# Fitting an antibody to an MqsR family toxin

The binder, an antibody Fv, covers a stretch of β-strands and neighbouring loops on a type II toxin-antitoxin MqsR family toxin, where aromatic and charged side chains lie close together. All structures and outcomes here are computed estimates, not measurements.

Target: MLNLEIPNDALVMLQKLMDENKFEFAPRSKSHVISSLAKVIIENLTINDFKEFGFDHNGSRDLVFIFISDDDVQYYIKFKFLNNGEIVKFISFHEVEYK

Starting design: VH: QVQLQESGPGLVAPSQSLSITCTVSGFSLTLDSVNWVRQPPGKGLEWLGMIDADGDTDYNSALKSRLSISKDNSKSQVFLKMNSLHTDDTARYYCARVEQGLSDYWGQGTTVTVSS VL: DIVLTQSPASLSASVGETVTITCRASGNIYNLLAWYQQKQGKSPQLLVYYASSLADGVPSRFSGSGSGTQYSLKINSLQPDDFGSYYCQHVFSPYTFGGGTKLEIK

Structure prediction before any mutation:
């Protein structure tokens, strides 16, 4: 059984739920990709793409994961699980901007 | 090379507010989080709060009502504000880069003394 | 919130000895724990991450171990440069530190 507090297990569950179309985007999420592209980006993630734990504005202290995809266009991907791991909520899913 | 430098007021009166600026170089605030940590004289490290790349924050529950962390990505600066200072807030204040939950680079810290 | 309890609060040891410092978590933290070293008058430095991995440049005489709620930092063949304080930290929200262990070299 996966432990969704561990980044590697969180990645495995993220990939599973994306395949099952069990995901949603937060209303405030910054620019994001269409679902078919999101699935490709998530499918290609590895644990080396785990960046850090993050935060949600709601103050719930939910466990939030941040991955940065490793390709020509990097994506900042920030998500948490809902309903005890039944669905993924993307807080952010956008291209990384370097300044 | 990653560097962080804290700049603060030195001496502040009780009941006033503290503002500290962390200026960073060698990494981007659009990718990495920054921790704020303090250390009272002769005491241990106390986590204050953290701001992530998106600008979302979390704070030490005991201090949350008095703390505010913000940043300006284009200036490579992170700001700590603490209101309603007490003499117990006398400490050395650090900022640190966070990568994968780890504070891997620290500033030298700035000492703030809260005294009348 | 997770509470980290370090022990001992202080200890004295001679050069060449082996010491062990412990960090107990109030709940399972799944090896999401770091150790920091703070030498007198200096900023803290990352020593161990994810319970057992050494940060770059850290001598192999340092080792971290543990799982679940019990974690340890071991220093073999203690050197004068090891004097200072050691802190464990939970490395996800909230990012709480342990109370610290002050290591004094005789």
């Amino acid at each position: 059984m996966l432990n969704l507090e561990i980044p590697n297990d969180a990645l495995v569950m993220l990939q599973k739920l994306m395949d099952e179309n069990k995901f949603e985007f937060a209303p405030r999420s910054k620019s994001h990709v269409i679902s078919s592209l999101a699935k490709v980006i998530i499918e290609n993630l590895t644990i080396n793409d785990f960046k850090e734990f993050g935060f949600d504005h709601n103050g719930s202290r939910d466990l939030v994961f941040i991955f940065i995809s490793d390709d020509d266009v990097q994506y900042y991907i920030k998500f948490k699980f809902l309903n005890n791991g039944e669905i993924v909520k993307f807080i952010s899913f956008h291209e990384v901007e370097y300044k | 090379q990653v560097q962080l430098q804290e700049s603060g007021p030195g001496l502040v009166a009780p009941s006033q507010s503290l503002s500290i600026t962390c200026t960073v170089s060698g990494f981007s605030l659009t990718l990495d989080s920054v921790n704020w940590v303090r250390q009272p004289p002769g005491k241990g490290l106390e986590w204050l709060g953290m701001i992530d790349a998106d600008g979302d924050t979390d704070y030490n529950s005991a201090l949350k009502s008095r703390l505010s962390i913000s940043k300006d990505n284009s200036k490579s600066q992170v700001f700590l504000k603490m209101n309603s200072l007490h003499t117990d807030d006398t400490a050395r204040y650090y900022c640190a880069r966070v990568e994968q939950g780890l504070s891997d680079y620290w500033g030298q810290g700035t000492t703030v003394t809260v005294s009348s | 919130d997770i509470v980290l309890t370090q022990s001992p609060a202080s200890l004295s040891a001679s050069v060449g000895e082996t010491v062990t410092i412990t960090c107990r978590a109030s709940g399972n933290i799944y090896n999401l724990l770091a150790w920091y070293q703070q030498k007198q008058g200096k900023s803290p430095q990352l020593l161990v991450y994810y319970a057992s991995s050494l940060a770059d440049g850290v001598p192999s005489r340092f080792s971290g171990s543990g799982s679940g709620t019990q974690y340890s930092l071991k220093i073999n063949s203690l050197q004068p440069d090891d004097f200072g304080s050691y802190y464990c930290q939970h490395v996800f929200s909230p990012y709480t530190f342990g109370g610290g262990t002050k290591l004094e070299i005789k």

H: and L: mark the binder's heavy and light chains, each numbered sequentially; unprefixed residues belong to the target. Each variant is built on and compared with the template, the best design so far.

## Variant 1

Is H:D56→S + H:Q100→F predicted to raise affinity?

Result: No, predicted affinity falls sharply. In the template, H:D56 in CDR-H2 forms salt bridges with R28 and K78, and H:Q100 in CDR-H3 hydrogen-bonds to the F50 backbone. Serine lacks the charge and phenylalanine the polar group, but no reliable pose shows which matters.

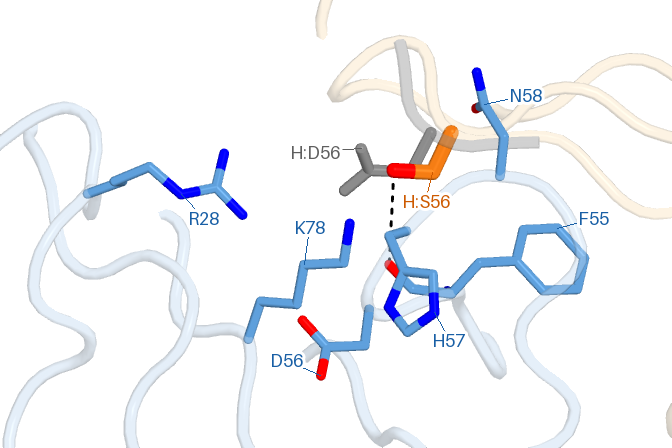
H:D56→S near R28, H57 and K78, with the old side chain gray, the new one orange and target residues blue. Throughout, dashed lines are the polar contacts of just the one model drawn; the discussion ignores those that don't recur across predictions.

## Variant 2

Would H:D56→W + L:S93→I be expected to bind less well than the template?

Result: Yes, far less well in the model. Tryptophan puts a bulky neutral ring in place of the acid facing R28 and K78. Isoleucine enlarges a CDR-L3 residue that rests against F55. The new contacts are uncertain.

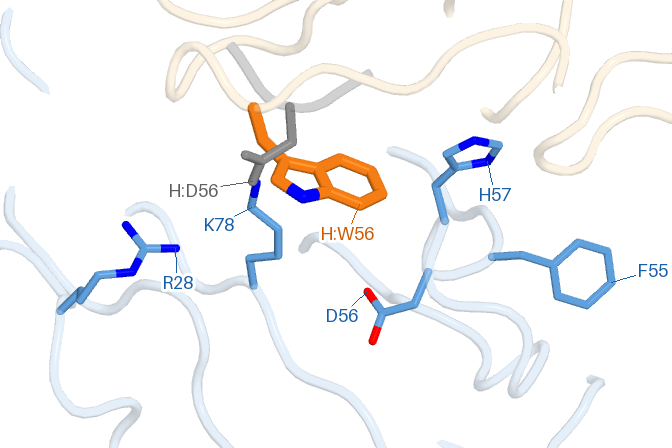
H:D56→W near R28, F55 and K78.

## Variant 3

Is H:Q100→R + L:Y30→D bad news for predicted binding?

Result: Neither good nor bad, so the template stays. Arginine keeps the contacts with F50 and K51 and adds a hydrogen bond to the N48 backbone. In CDR-L1, aspartate trades tyrosine's packing on N3 and E5 for a hydrogen bond to N3 and a like charge near E5. Gains and costs may cancel.

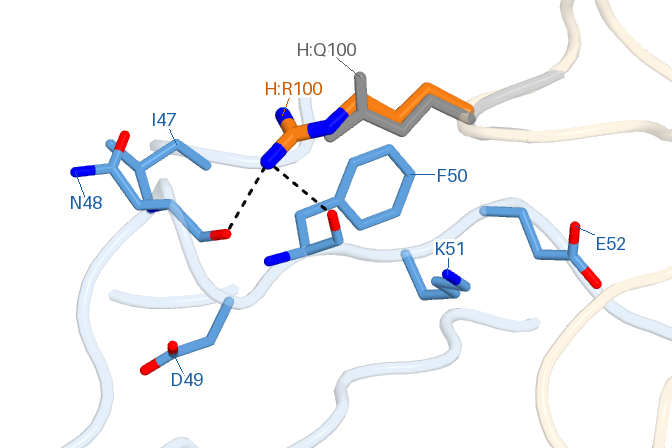
H:Q100→R near N48, F50 and K51.

## Variant 4

Does H:L31→K + H:G55→V improve computed affinity?

Result: No, computed affinity drops. Lysine brings a charge to a CDR-H1 position that packs against V96 and Y98. H:G55 has no lasting target contact, though valine could restrict the CDR-H2 backbone. The model cannot place this variant reliably.

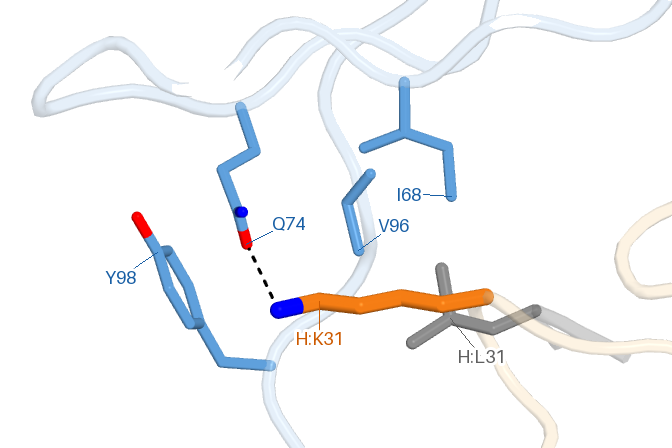
H:L31→K near V96 and Y98.

## Variant 5

Would H:D58→G + H:G101→N weaken modelled binding?

Result: No, it is predicted to bind better and becomes the template. In CDR-H3, H:G101 only grazes E52, whereas asparagine packs against E52 and F53 and hydrogen-bonds to the F53 backbone. In CDR-H2, glycine gives up the R61 salt bridge and packing on F55. The binder also shifts, so neither change alone can take the credit.

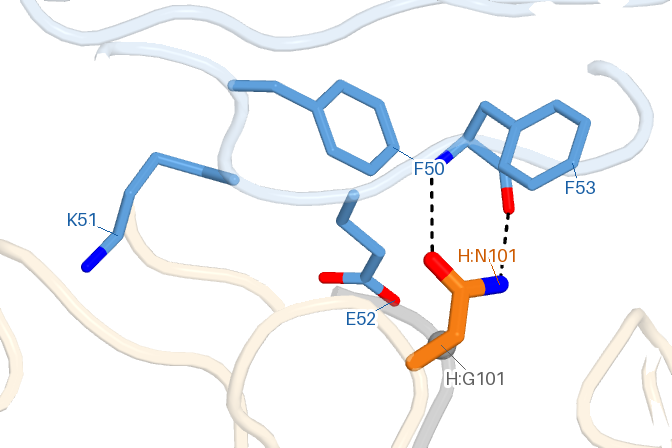
H:G101→N near E52 and F53.

## Variant 6

Is H:S33→G + H:G58→N bad news for expected binding?

Result: Yes, the prediction is much worse. Glycine removes the CDR-H1 hydroxyl that hydrogen-bonds to E52, while asparagine adds bulk where H:G58 just brushes H57. Without a dependable pose, the cause stays open.

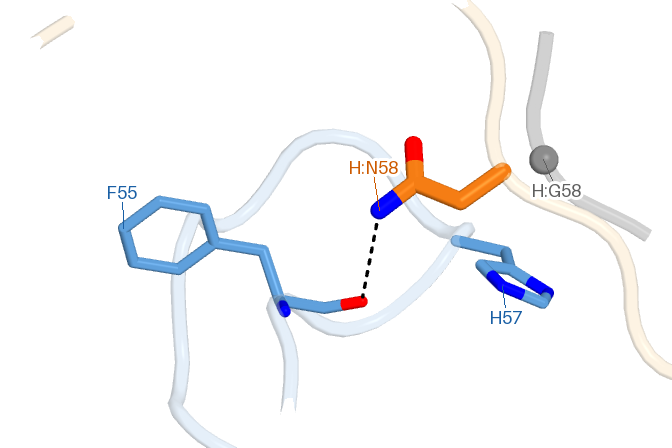
H:G58→N near F55 and H57.

## Variant 7

Does H:D54→N + L:Y95→M bring a predicted gain in affinity?

Result: No, it brings a large predicted loss. H:D54 in CDR-H2 contacts K30 and Y76, pairs with K78, and hydrogen-bonds to S92 and H94. Asparagine, similar in shape but neutral, keeps only Y76 and S92. In CDR-L3, methionine loses tyrosine's hydrogen bond to E52. Both losses may contribute.

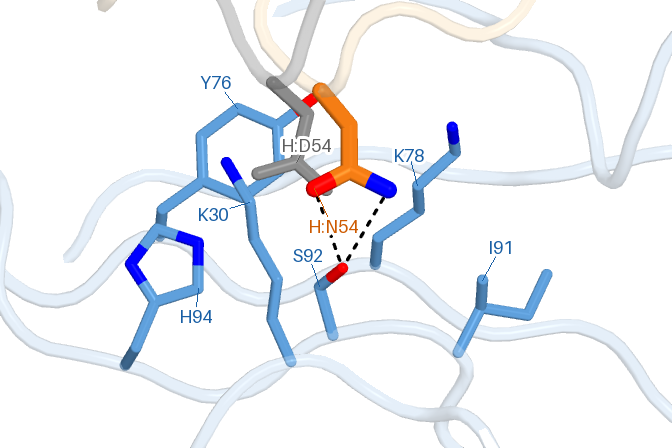
H:D54→N near K30, Y76, K78 and S92.

## Variant 8

Would H:D56→S + H:T57→S be expected to bind less well?

Result: Yes, modelled binding is far weaker. H:S56 packs against F55 and H57 but loses the K78 salt bridge. Next door, H:S57 exchanges a backbone hydrogen bond to H57 for bonds to N58 and G59. The new contacts apparently cannot replace the old.

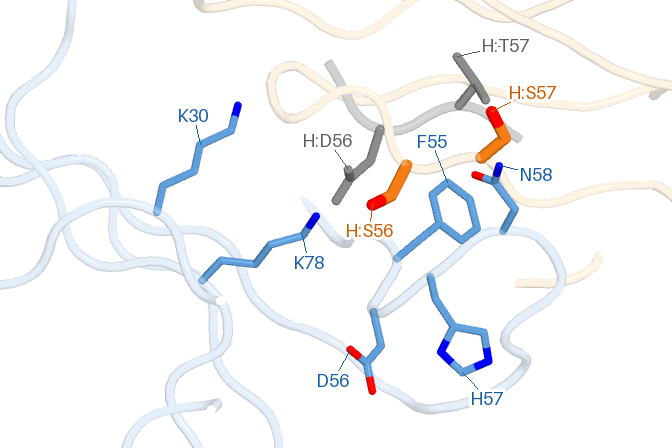
H:D56→S + H:T57→S near F55, H57, N58 and K78.

## Variant 9

Is H:D56→Q + L:Y95→F bad news for computed binding?

Result: Yes, the prediction worsens greatly. Glutamine is polar but cannot form the K78 salt bridge, and phenylalanine lacks the hydroxyl that bonds to E52. No trustworthy pose emerges.

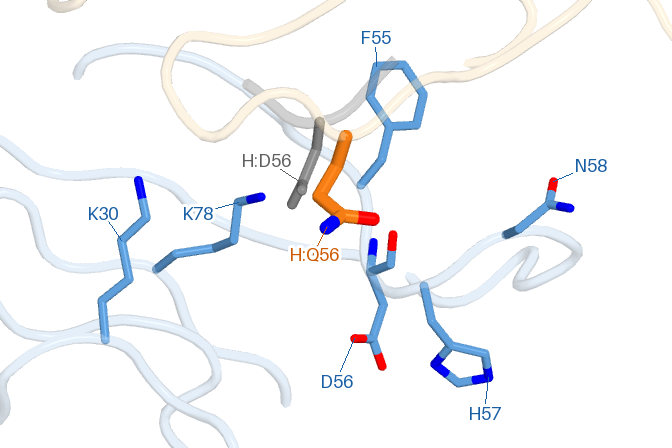
H:D56→Q near H57 and K78.

## Variant 10

Does H:D56→Y + H:N101→D raise predicted affinity?

Result: No, predicted affinity is much lower. Tyrosine removes an acid from beside K78, while aspartate introduces one where asparagine packs against E52. Repulsion there is plausible, but the pose is too uncertain to confirm it.

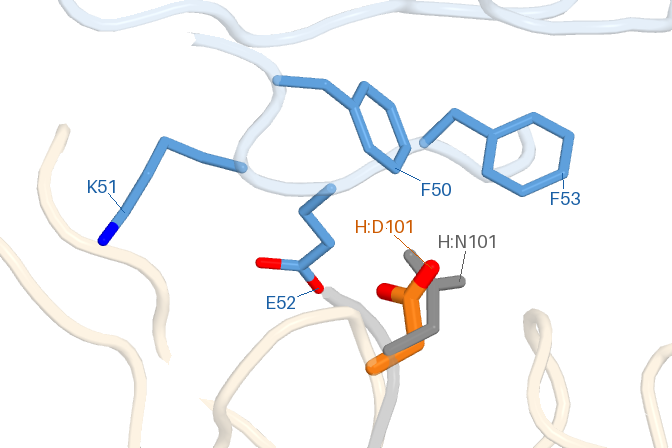
H:N101→D near E52 and F53, with the variant laid onto the earlier design's pose.

## Variant 11

Would H:D56→L + H:N101→M weaken modelled binding?

Result: Yes, the predicted loss is large. Both replacements are hydrophobic: leucine cannot pair with K78, and methionine lacks the amide suited to the F53 backbone. Where they settle is unresolved.

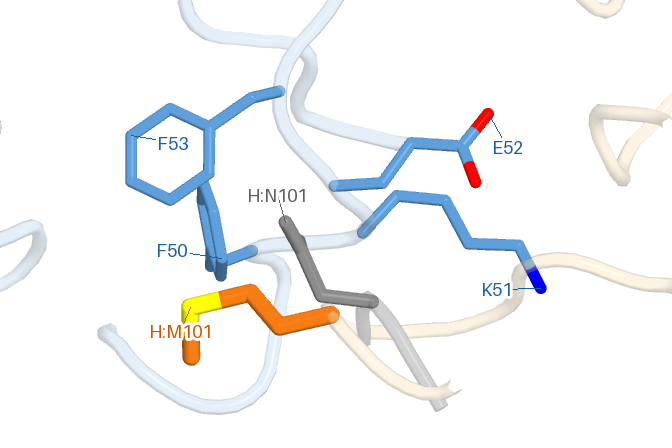
H:N101→M near E52 and F53.

## Variant 12

Is H:D54→G bad news for predicted binding?

Result: Yes, predicted binding is far weaker. Glycine only skims K30 and Y76, losing the bonds to K78, S92 and H94. The binder shifts, and H:T30 loses its bond to the E97 backbone. This lone change suggests that the aspartate anchors the pose.

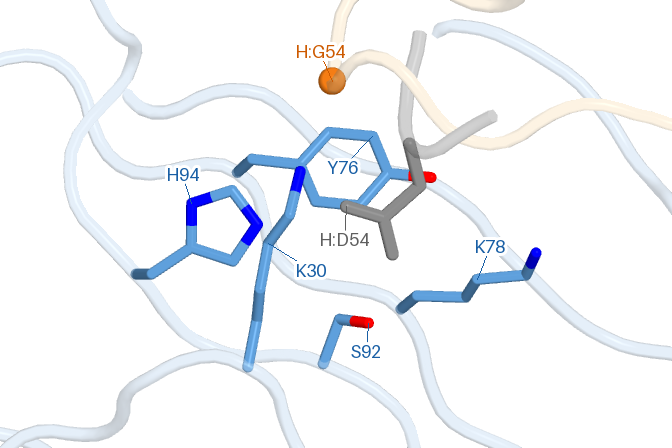
H:D54→G near K30, Y76, K78, S92 and H94.

## Variant 13

Does H:D54→T + H:E99→A improve computed affinity?

Result: No, computed affinity falls steeply. Two acids that pair with lysines disappear: H:D54 with K78, and H:E99 in CDR-H3 with K51. Lost charge pairing is a likely cause, though the model finds no convincing pose.

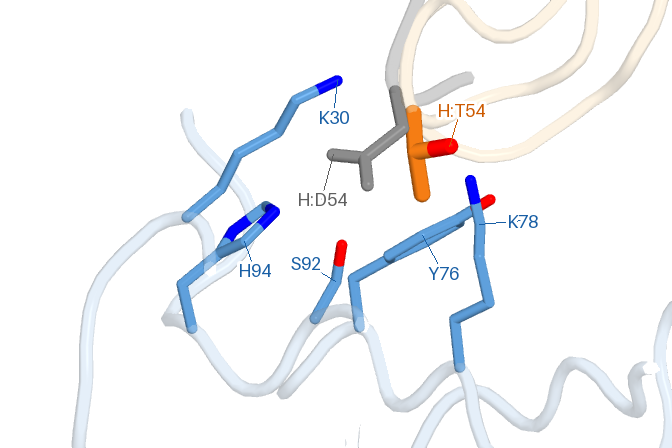
H:D54→T near K30, K78 and S92, with the variant laid onto the earlier design's pose.

## Variant 14

Would H:D52→E be expected to bind less well?

Result: No, it is predicted to bind better and becomes the template. The longer CDR-H2 acid keeps its K78 salt bridge and now packs against and hydrogen-bonds to H57, which H:M50 and H:D56 also touch. This seems to outweigh new like-charge approaches to the target's E52 and D56, and the lost bond between H:D54 and H94.

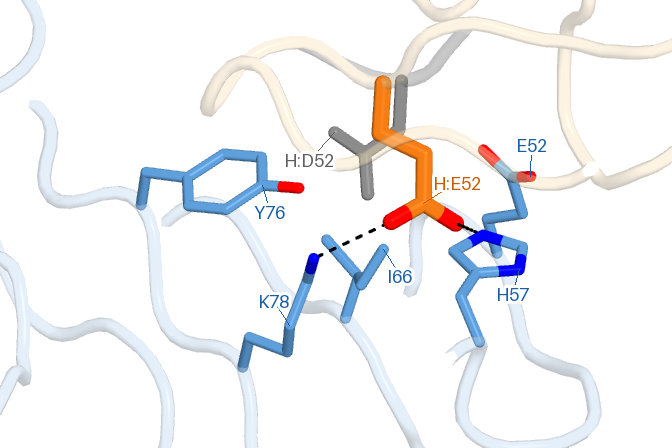
H:D52→E near the target's E52, H57 and K78.

## Variant 15

Is H:T30→S + H:N101→G bad news for modelled binding?

Result: Yes, modelled binding is much weaker. In CDR-H1, serine preserves the hydrogen bond to the E97 backbone. Glycine loses the packing and backbone bond at F53 and hardly reaches E52. That makes H:N101→G the likelier cause, although it is not isolated.

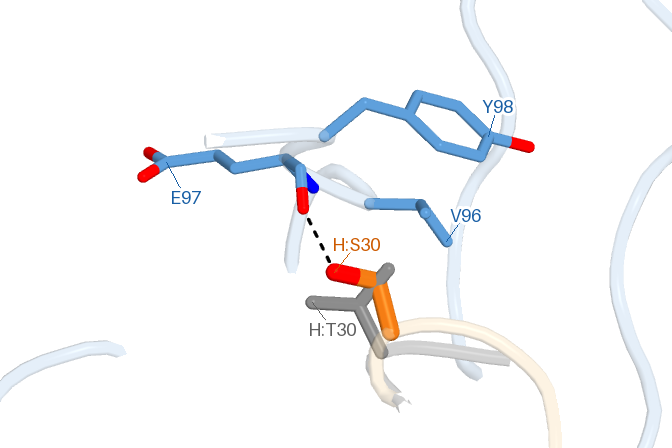
H:T30→S near V96, E97 and Y98.

## Variant 16

Does H:Q100→K + H:S103→F raise predicted affinity?

Result: Yes, predicted affinity improves, and both changes are kept. Lysine hydrogen-bonds to the backbone of N48 instead of F50, packs against F50 and keeps the backbone pairing with K51. H:F103 in CDR-H3, like serine before it, has no persistent target contact. Elsewhere, H:V98 gains packing on E52, and L:Y50 on L4. Arginine also reaches N48 in variant 3 without a net gain, so that bond may not explain the result.

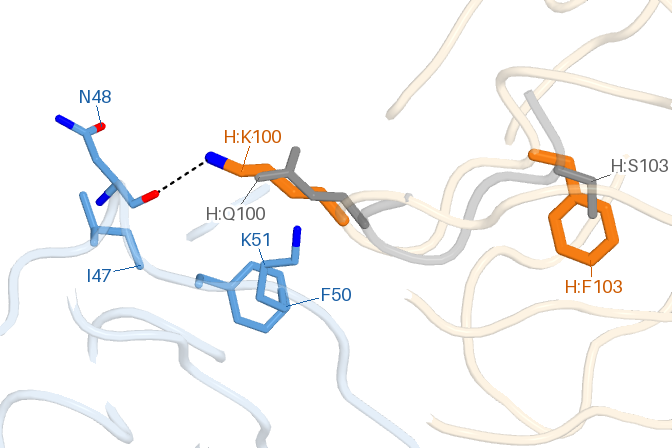
H:Q100→K + H:S103→F near N48, F50 and K51.

## What this target wants

The best design carries H:D52→E + H:D58→G + H:Q100→K + H:G101→N + H:S103→F. It is predicted to bind far better than the start, with a confidently modelled interface.

Final design: VH: QVQLQESGPGLVAPSQSLSITCTVSGFSLTLDSVNWVRQPPGKGLEWLGMIEADGDTGYNSALKSRLSISKDNSKSQVFLKMNSLHTDDTARYYCARVEKNLFDYWGQGTTVTVSS VL: DIVLTQSPASLSASVGETVTITCRASGNIYNLLAWYQQKQGKSPQLLVYYASSLADGVPSRFSGSGSGTQYSLKINSLQPDDFGSYYCQHVFSPYTFGGGTKLEIK

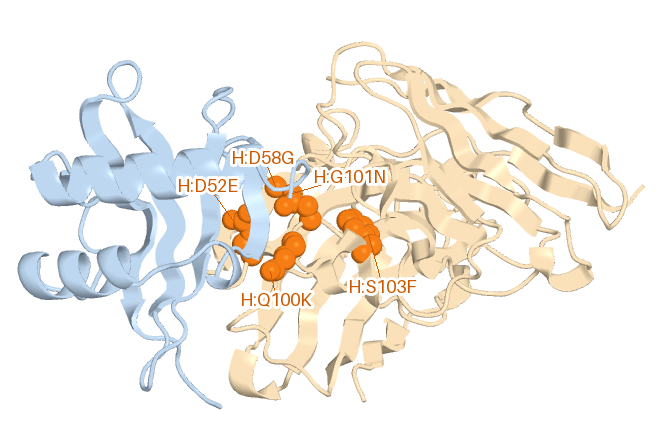
The final complex, with the target pale blue, the binder pale orange and side chains that differ from the start as orange spheres.

The predictions favor an acidic CDR-H2 around K78: H:E52, which also reaches H57; H:D54, which also pairs with K30; and H:D56. The evidence is clearest for H:E52 and H:D54, each tested by a single change. Every replacement of H:D56 fares much worse, but always alongside another change.

Along the strand from K51 to F55, the favored design offers acids to K51 (H:D32, H:E99), hydroxyls to E52 (H:S33, L:Y95) and a small amide to the F53 backbone (H:N101). A long polar or basic side chain at H:100 lies against F50. Hydrophobic packing comes from L:F92 against F53, F55 and L63, and H:L31 against I68 and V96.

The predictions argue against neutralizing the CDR-H2 acids that face K78 and, less directly, against removing the hydroxyls at E52 or replacing H:N101. Not every salt bridge is essential: the one from H:D58 to R61 disappears in a variant predicted to bind better.